# Minibinder variants against a pentapeptide repeat protein

The target is a pentapeptide repeat-containing protein from Gordonia lacunae.

Target sequence: MIIDNRVDVDPEKDFTGADLSGAYIRTSMIRPNFTDATLRDASLEYISLWGANFTRADASGTYFTDSNLTNANLTDARFGRTRLVRTNLTGATLTGVHLSGAIVFYADFSRVKGMTREDFDAAGTIGEPEVYPPSGPGVTPGAGSSMFGSS

Starting binder: MITKEELETLLKQAEAEDPDFLKNLSKKTKSFDKPQKKRLRKAAENRGPIEASFAEALKEMLKEME

Predicted structure:
């Protein structure tokens, strides 16, 4: 399915529970609702999805290259094997998100909620983002190599 | 350092479109050296399927080990 980009002031992009697997979406949207939607292997590249709600969505294998997911809600979403190359995730909520195999080169995880840097390091992503999630409490940088008590 | 055997296994998985390829690649991230990581990063910038782009990068790494 292809949704073309257009100038549109109507924000009623409610895809709750929709099956958009394999869809090509080229229209930017403000706060679209993908709650419980299935977007497996869809393409949402080069668009803004500011404030999108992906709660419990299955976006496995979806392409988000060069897209804006600022302030998106990914709570309990499946984002495994996604392409998040140069994707802006600033301020997104990542509580319970599944990211195994997601490709994150140059992605921006500034100020994300619900996932610390430590959680991210264990999430099974591929590549190095531009900005990592914030570190959890109590982490003190200090040791360089494997030496304990000495630097 | 990733071994030649590990690279060959990953390449076969990429070429077979093994559903676990990216998961397995992620587990080997720390085994790649700086030039190899650069090849993966450049591959991720290509348009098209990431498995095919990573397969090309892995082939080049294997050629460098011969």

Every structure and outcome here is a computed prediction, and none has been measured.

## Helices 2 and 3

Problem. A variant of the starting binder has phenylalanine in place of Leu25, which rests on the target's Ile126, and glutamate in place of Lys37, which grazes the target's Glu128. Describe the change in predicted affinity.

Solution. Predicted affinity holds steady, so the starting design stays. Phe25 keeps the Ile126 contact, while Glu37 sits near the like-charged Glu128. New salt bridges to the target's Arg81 and Arg86 may offset that repulsion and the hydrogen bonds lost elsewhere.

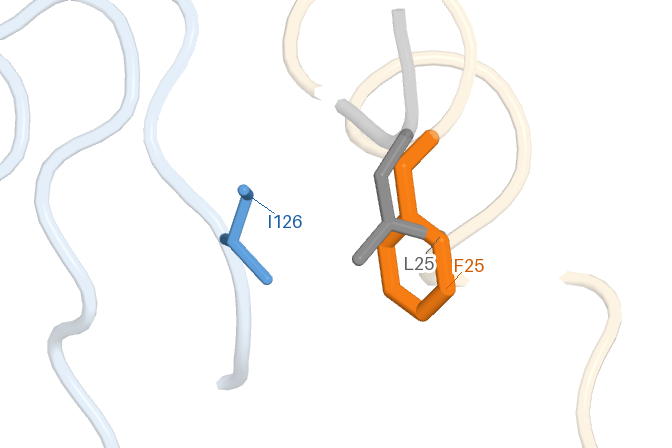
Phenylalanine in place of Leu25 beside Ile126, with the old side chain gray, the new orange and target residues blue. Here and below, any dashes link polar atoms that lie close in one sampled model; the discussion ignores those that don't recur across predictions.

Problem. Lysine goes in place of Leu40 and leucine in place of Ala44, which respectively skim and press against the target's Phe105. Does this variant show enhanced predicted affinity?

Solution. No, diminished, and it is dropped. No reliable pose emerges. Added charge or added bulk beside the aromatic ring could be responsible.

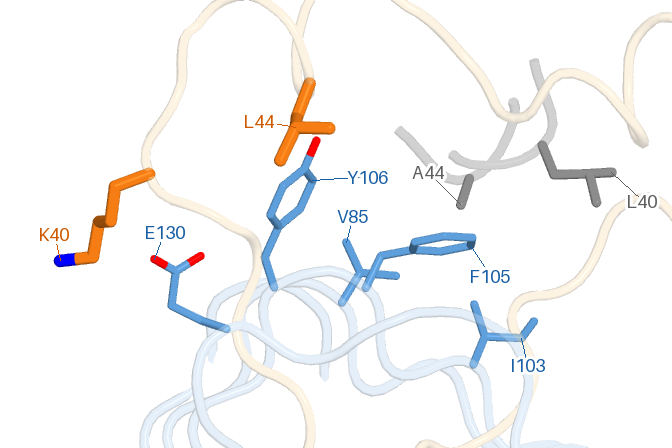
Lys40 and Leu44, overlaid on the earlier pose, near the target's Ile103, Phe105 and Tyr106.

Problem. Leu22 lies against the target's Arg81, Ile103 and Ile126. In a binder loop, Gly48's backbone hydrogen-bonds to the target's Arg83, and Pro49 brushes Tyr63 and Arg83. Does threonine in place of Leu22, with glutamate in place of both Gly48 and Pro49, help or hurt?

Solution. It hurts predicted binding and is discarded. The placement becomes uncertain. Threonine offers less nonpolar surface, and losing glycine and proline may reshape the loop.

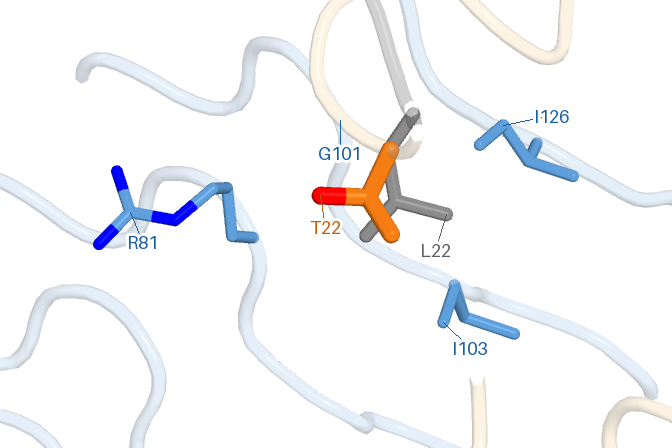
Thr22, overlaid on the earlier pose, near the target's Arg81, Ile103 and Ile126.

Problem. Is methionine in place of Leu22, with arginine in place of Lys37, an upgrade at those same target contacts?

Solution. No, it is a predicted sideways move, and the starting design remains. In a shifted pose, Met22 meets the target's Gly101 and Ile126, and Arg37 grazes Phe105. Flexible, nonpolar methionine seems an adequate stand-in for leucine.

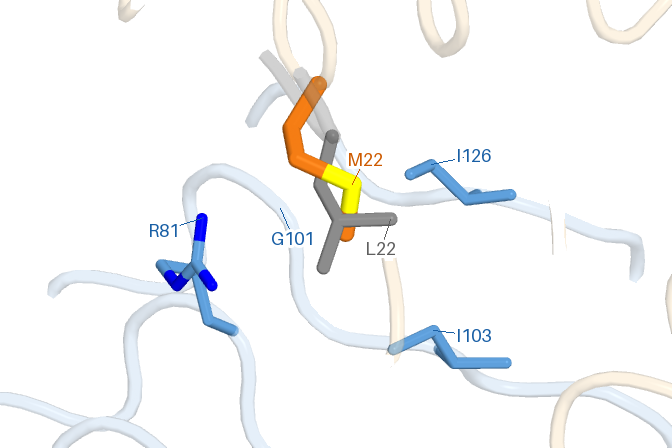
Met22 with the target's Arg81, Gly101, Ile103 and Ile126.

Problem. The binder's Ser26 hydrogen-bonds to the target's Gly124 backbone, Ala44 touches Phe105, and Glu45 hydrogen-bonds to Tyr106. Say whether asparagine in place of Ser26, tyrosine in place of Ala44 and tryptophan in place of Glu45 together hurt or help.

Solution. They hurt predicted binding and are not kept. No dependable pose is found. All three side chains grow, so crowding is plausible.

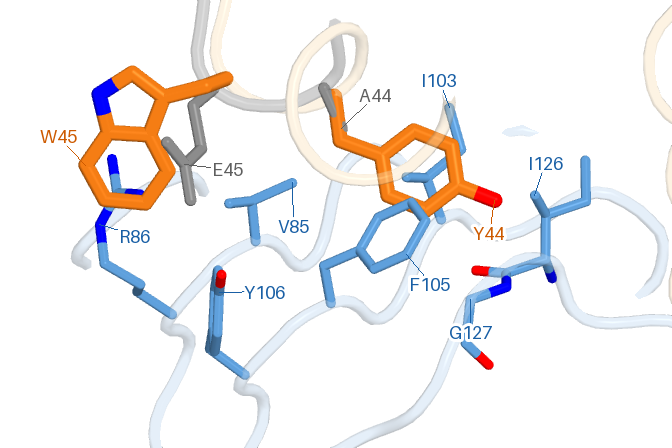
Tyr44 and Trp45, overlaid on the earlier pose, near the target's Arg86, Phe105 and Tyr106.

## The loop and its flanking helices

Problem. The backbone of the binder's Asn46 hydrogen-bonds to the target's Arg83. Does serine in place of Asn46 do anything to binding?

Solution. Yes, it strengthens predicted binding, giving a new best design so far. Ser46 only brushes the target's Tyr63 and Arg83, but the pose shifts: the binder's Lys37 forms a salt bridge with Glu128, and Thr29 reaches Gly127. The benefit probably comes from this reseating.

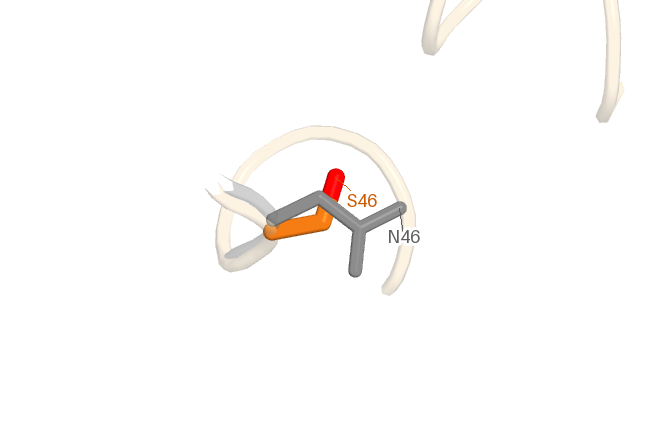
Serine in place of Asn46, with the old binder overlaid on the new pose.

Problem. The binder's Leu40 now leans on the target's Phe105, while its Glu45 touches Val85 and pairs with Arg86. Describe the change in predicted affinity with methionine in place of Leu40 and lysine in place of Glu45.

Solution. Predicted affinity falls, and the variant is dropped. The binder docks differently, with Met40 making no lasting contact and Lys45 lying on the target's Tyr106. Reversing the charge that faced Arg86 is a likely contributor.

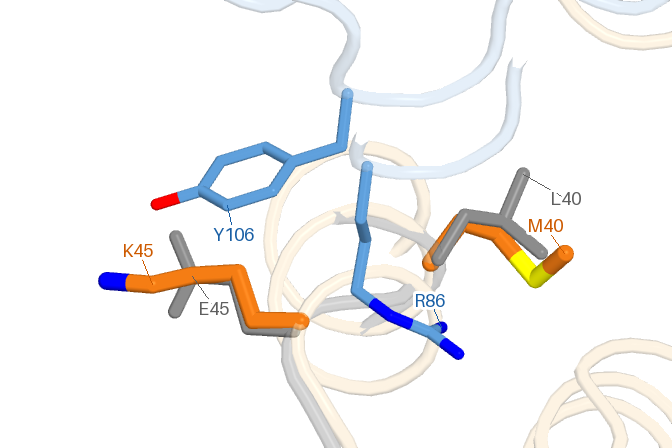
Met40 and Lys45 with the target's Arg86 and Tyr106, the old binder overlaid on the new pose.

Problem. The binder's Arg41 covers the target's Val85, Phe105 and Tyr106, near the like-charged Arg86. Ala44 touches the target's Ile103 and bonds through its backbone to Arg83. Does isoleucine in place of Arg41, with tyrosine in place of Ala44, enhance predicted affinity?

Solution. No, it is greatly diminished, and neither is kept. The pose is unreliable. Tyrosine may not fit where alanine sits so close, though isoleucine could share the blame.

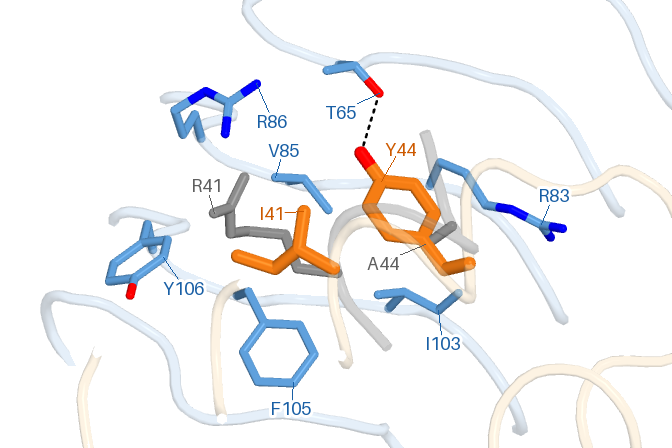
Ile41 and Tyr44 near the target's Arg83, Val85, Ile103 and Phe105.

Problem. Does threonine in place of Lys30, which grazes the target's Glu128, help or hurt when combined with lysine in place of Glu51, which pairs with the target's Arg81?

Solution. The pair hurts predicted binding badly and is discarded. No trustworthy pose results. Lys51 would turn attraction to Arg81 into repulsion, the likelier cause.

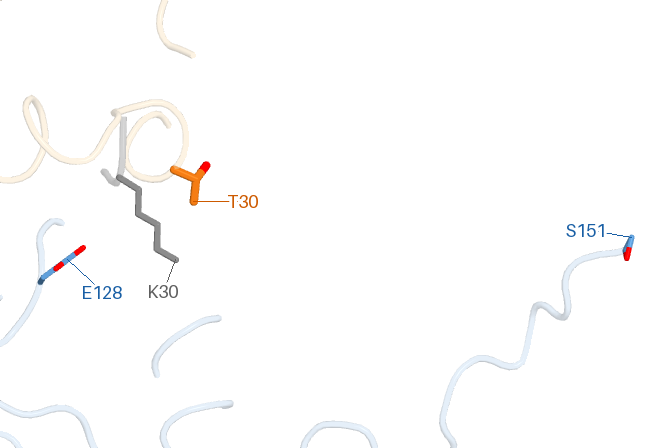
Threonine in place of Lys30 near the target's Glu128 and Ser151.

## The face toward the target's Ile103 and Ile126

Problem. The binder's Thr29 rests on the target's Gly127, and Phe54 on Ile103 and Ile126. Is glutamine in place of Thr29, with histidine in place of Phe54, an upgrade?

Solution. No, it is a steep predicted downgrade and is dropped. The docking is uncertain. Polar histidine is probably a poor partner for two isoleucines, although glutamine's effect cannot be separated.

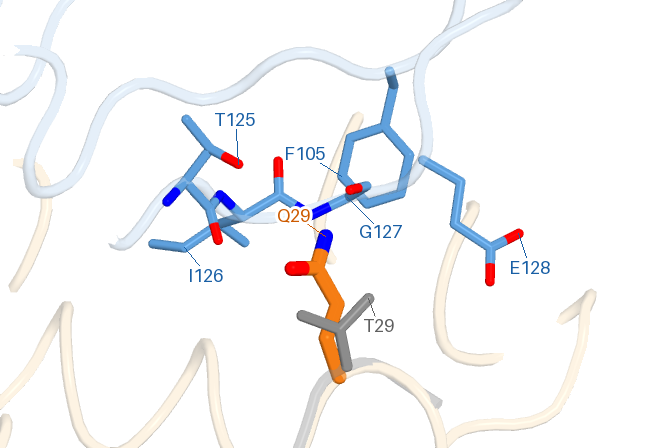
Gln29, overlaid on the earlier pose, near the target's Phe105, Gly127 and Glu128.

Problem. Leu22 currently contacts the target's Arg81, Gly101 and Ile126. Say whether histidine in place of Leu22 hurts or helps.

Solution. It hurts predicted binding, so leucine stays. No reliable pose appears. This lone substitution suggests that a rigid, polar ring suits the site less than a flexible, nonpolar chain.

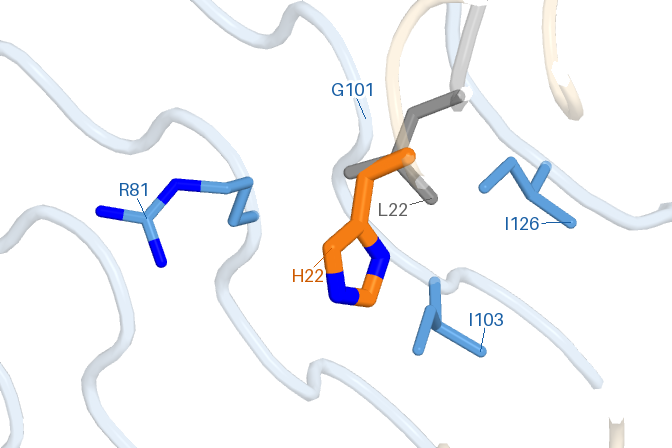
His22 near the target's Arg81, Gly101, Ile103 and Ile126.

Problem. A variant has tyrosine in place of Thr29 (on the target's Gly127), alanine in place of Arg41 (near its Arg86) and leucine in place of Arg47, which engages the target's Tyr24, Ser43, Glu45 and Tyr63. Does this do anything to binding?

Solution. Yes, predicted binding strengthens, and all three are carried forward. Tyr29 spreads over the target's Phe105, Ile126, Gly127 and Glu128, hydrogen-bonding to the last. Ala41 keeps Phe105 without repelling Arg86. These gains may outweigh the contacts given up by Leu47, which merely skims the target's Tyr46.

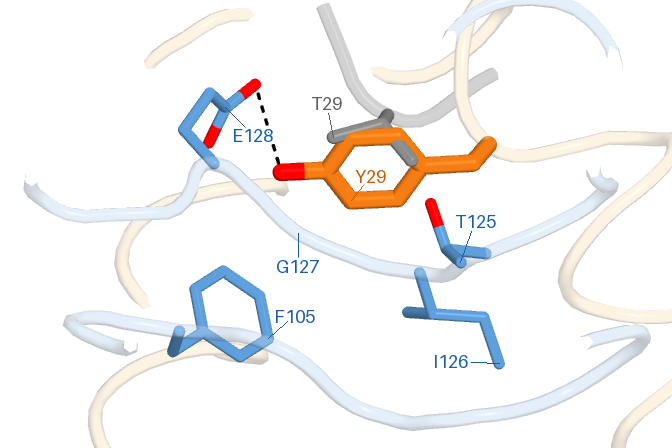
Tyr29 with the target's Phe105, Ile126, Gly127 and Glu128.

Problem. The binder's Ala44 now contacts the target's Arg83 and Phe105, and Phe54 contacts Ile103. Describe the change in predicted affinity with tyrosine in place of Ala44 and isoleucine in place of Phe54.

Solution. Predicted affinity falls sharply, and neither is retained. The pose cannot be trusted. Bulk at 44 is again suspect, and isoleucine may also cover less surface than phenylalanine.

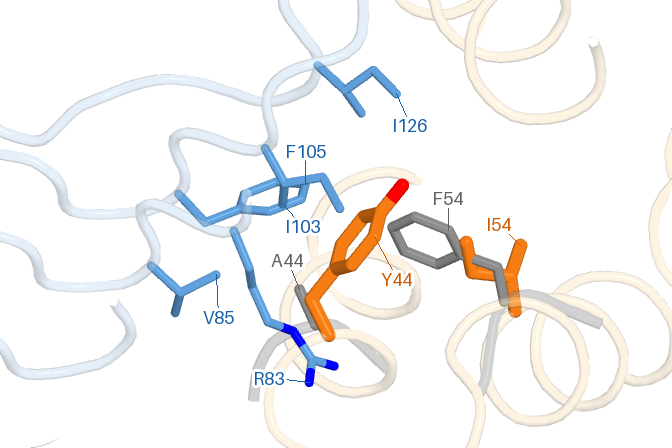
Tyr44 and Ile54 near the target's Arg83, Ile103, Phe105 and Ile126.

## Around the target's Arg81 and Arg83

Problem. The binder's Ile50 lies against the target's Arg83 and Ile103, its backbone bonded to Tyr63. Does leucine in place of Ile50 enhance predicted affinity?

Solution. No, it is much diminished, so isoleucine stays. Leu50 keeps both packing partners, but its backbone bond disappears, as does the one from the binder's Ala44 to Arg83. Altered branching may nudge the loop, though the contacts hardly explain so large a drop.

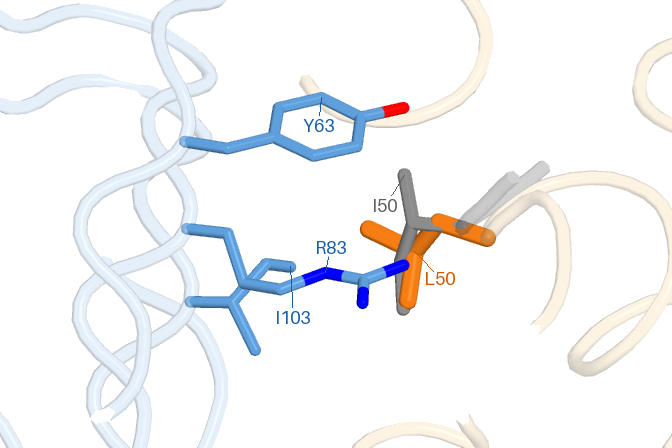
Leu50 with the target's Tyr63, Arg83 and Ile103.

Problem. Does glycine in place of Ala44, which meets the target's Arg83 and Phe105, help or hurt alongside arginine in place of Leu47, which skims the target's Tyr46?

Solution. The pair helps predicted binding and becomes the best design so far. Gly44 leaves Phe105 but keeps the backbone bond to Arg83. Arg47 regains its salt bridge to the target's Glu45, and both packs against and hydrogen-bonds to Tyr63. Those restored contacts are a plausible cause, though glycine may contribute.

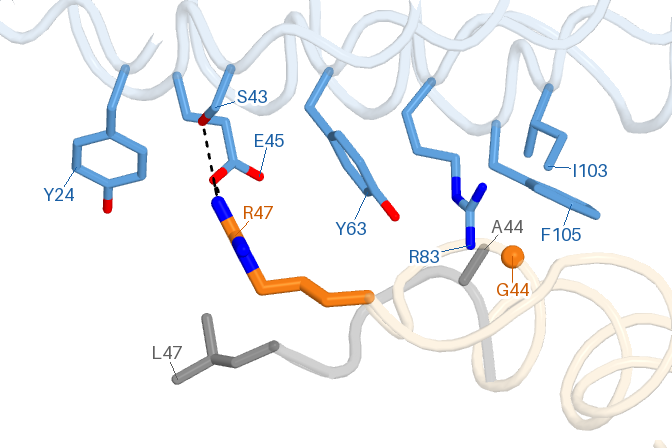
Gly44 and Arg47 with the target's Glu45, Tyr63, Arg83 and Phe105.

Problem. Ile50 now touches the target's Arg81, Arg83 and Ile103, while the binder's Glu56 has no lasting target contact. Is leucine in place of Ile50, with lysine in place of Glu56, an upgrade?

Solution. Yes, it is a predicted upgrade, and both are kept. Leu50 holds the same partners, Lys56 stays clear, and the binder's Gly48 gains a backbone bond to the target's Tyr63. Since leucine hurt earlier, either Gly44 and Arg47 now accommodate it or Lys56 helps indirectly; the contacts do not settle which.

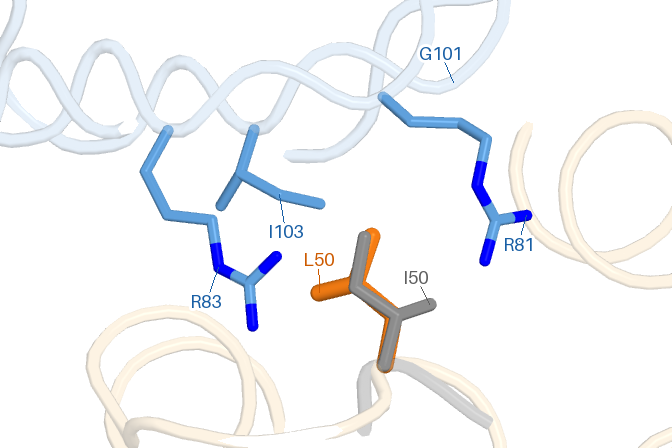
Leu50 with the target's Arg81, Arg83, Gly101 and Ile103.

Problem. Say whether tyrosine in place of Leu22 (on the target's Arg81, Gly101 and Ile126), with valine in place of the binder's Glu45 (on Val85 and Arg86), hurts or helps.

Solution. The pair hurts predicted binding severely and is dropped. The packing partners remain, but Val45 cannot pair with the target's Arg86, and the binder's Glu51 loses Arg81, perhaps disturbed by tyrosine. The lost salt bridges probably matter.

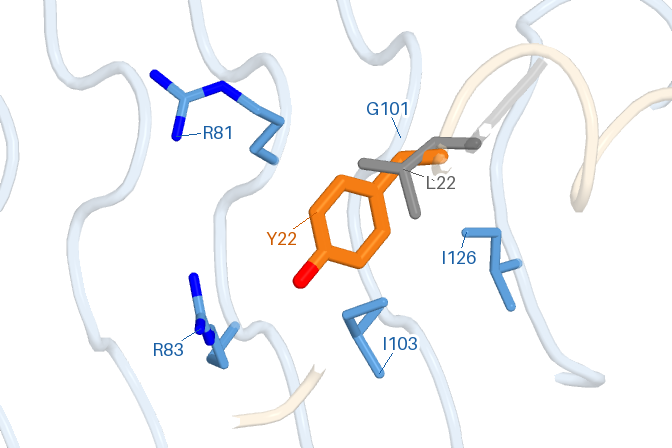
Tyr22 with the target's Arg81, Gly101, Ile103 and Ile126.

Problem. The binder's Gly44 lightly touches the target's Arg83, Val85 and Ile103. Does leucine in place of Gly44 do anything to binding?

Solution. Yes, it greatly weakens predicted binding, so glycine stays. No reliable pose is found. This lone substitution supports the inference that large side chains do not fit here.

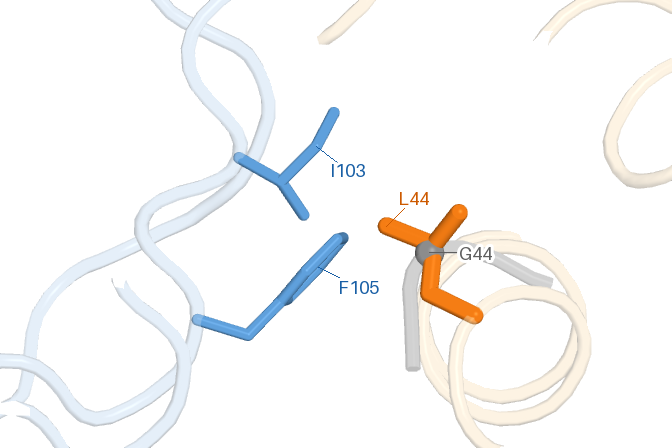
Leu44, overlaid on the earlier pose, near the target's Ile103 and Phe105.

## What the target wants

The best design overall is predicted to bind far better than the start, with a confidently modelled interface. It carries Tyr29, Ala41, Gly44, Ser46, Leu50 and Lys56.

Final binder: MITKEELETLLKQAEAEDPDFLKNLSKKYKSFDKPQKKRLAKAGESRGPLEASFAKALKEMLKEME

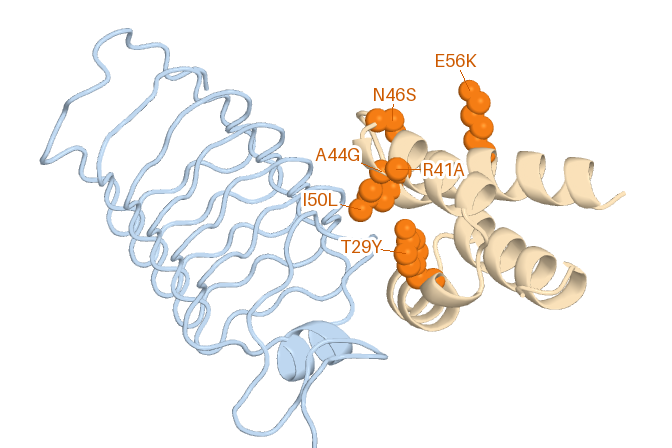
The final complex, target pale blue and binder pale orange, with side chains that differ from the start as orange spheres.

The predictions favor nonpolar side chains at binder positions 22, 25, 50 and 54, covering the target's Ile103, Ile126 and neighbouring arginine stems. Tyrosine at 29 and alanine at 41 suit the target's Phe105, though they arrive together. Around this core, they favor complementary charges: the binder's Lys37, Glu45, Arg47 and Glu51 pair with the target's Glu128, Arg86, Glu45 and Arg81, respectively. Ser46 and Gly48 keep the loop backbone hydrogen-bonded to the target's Arg83.

The predictions disfavor anything bulky at binder position 44 and histidine at 22. Variants that replace Phe54 or remove the negative charge at 45 or 51 also fare poorly, though always with other substitutions present. Leucine at 50 appears to depend on the rest of the design.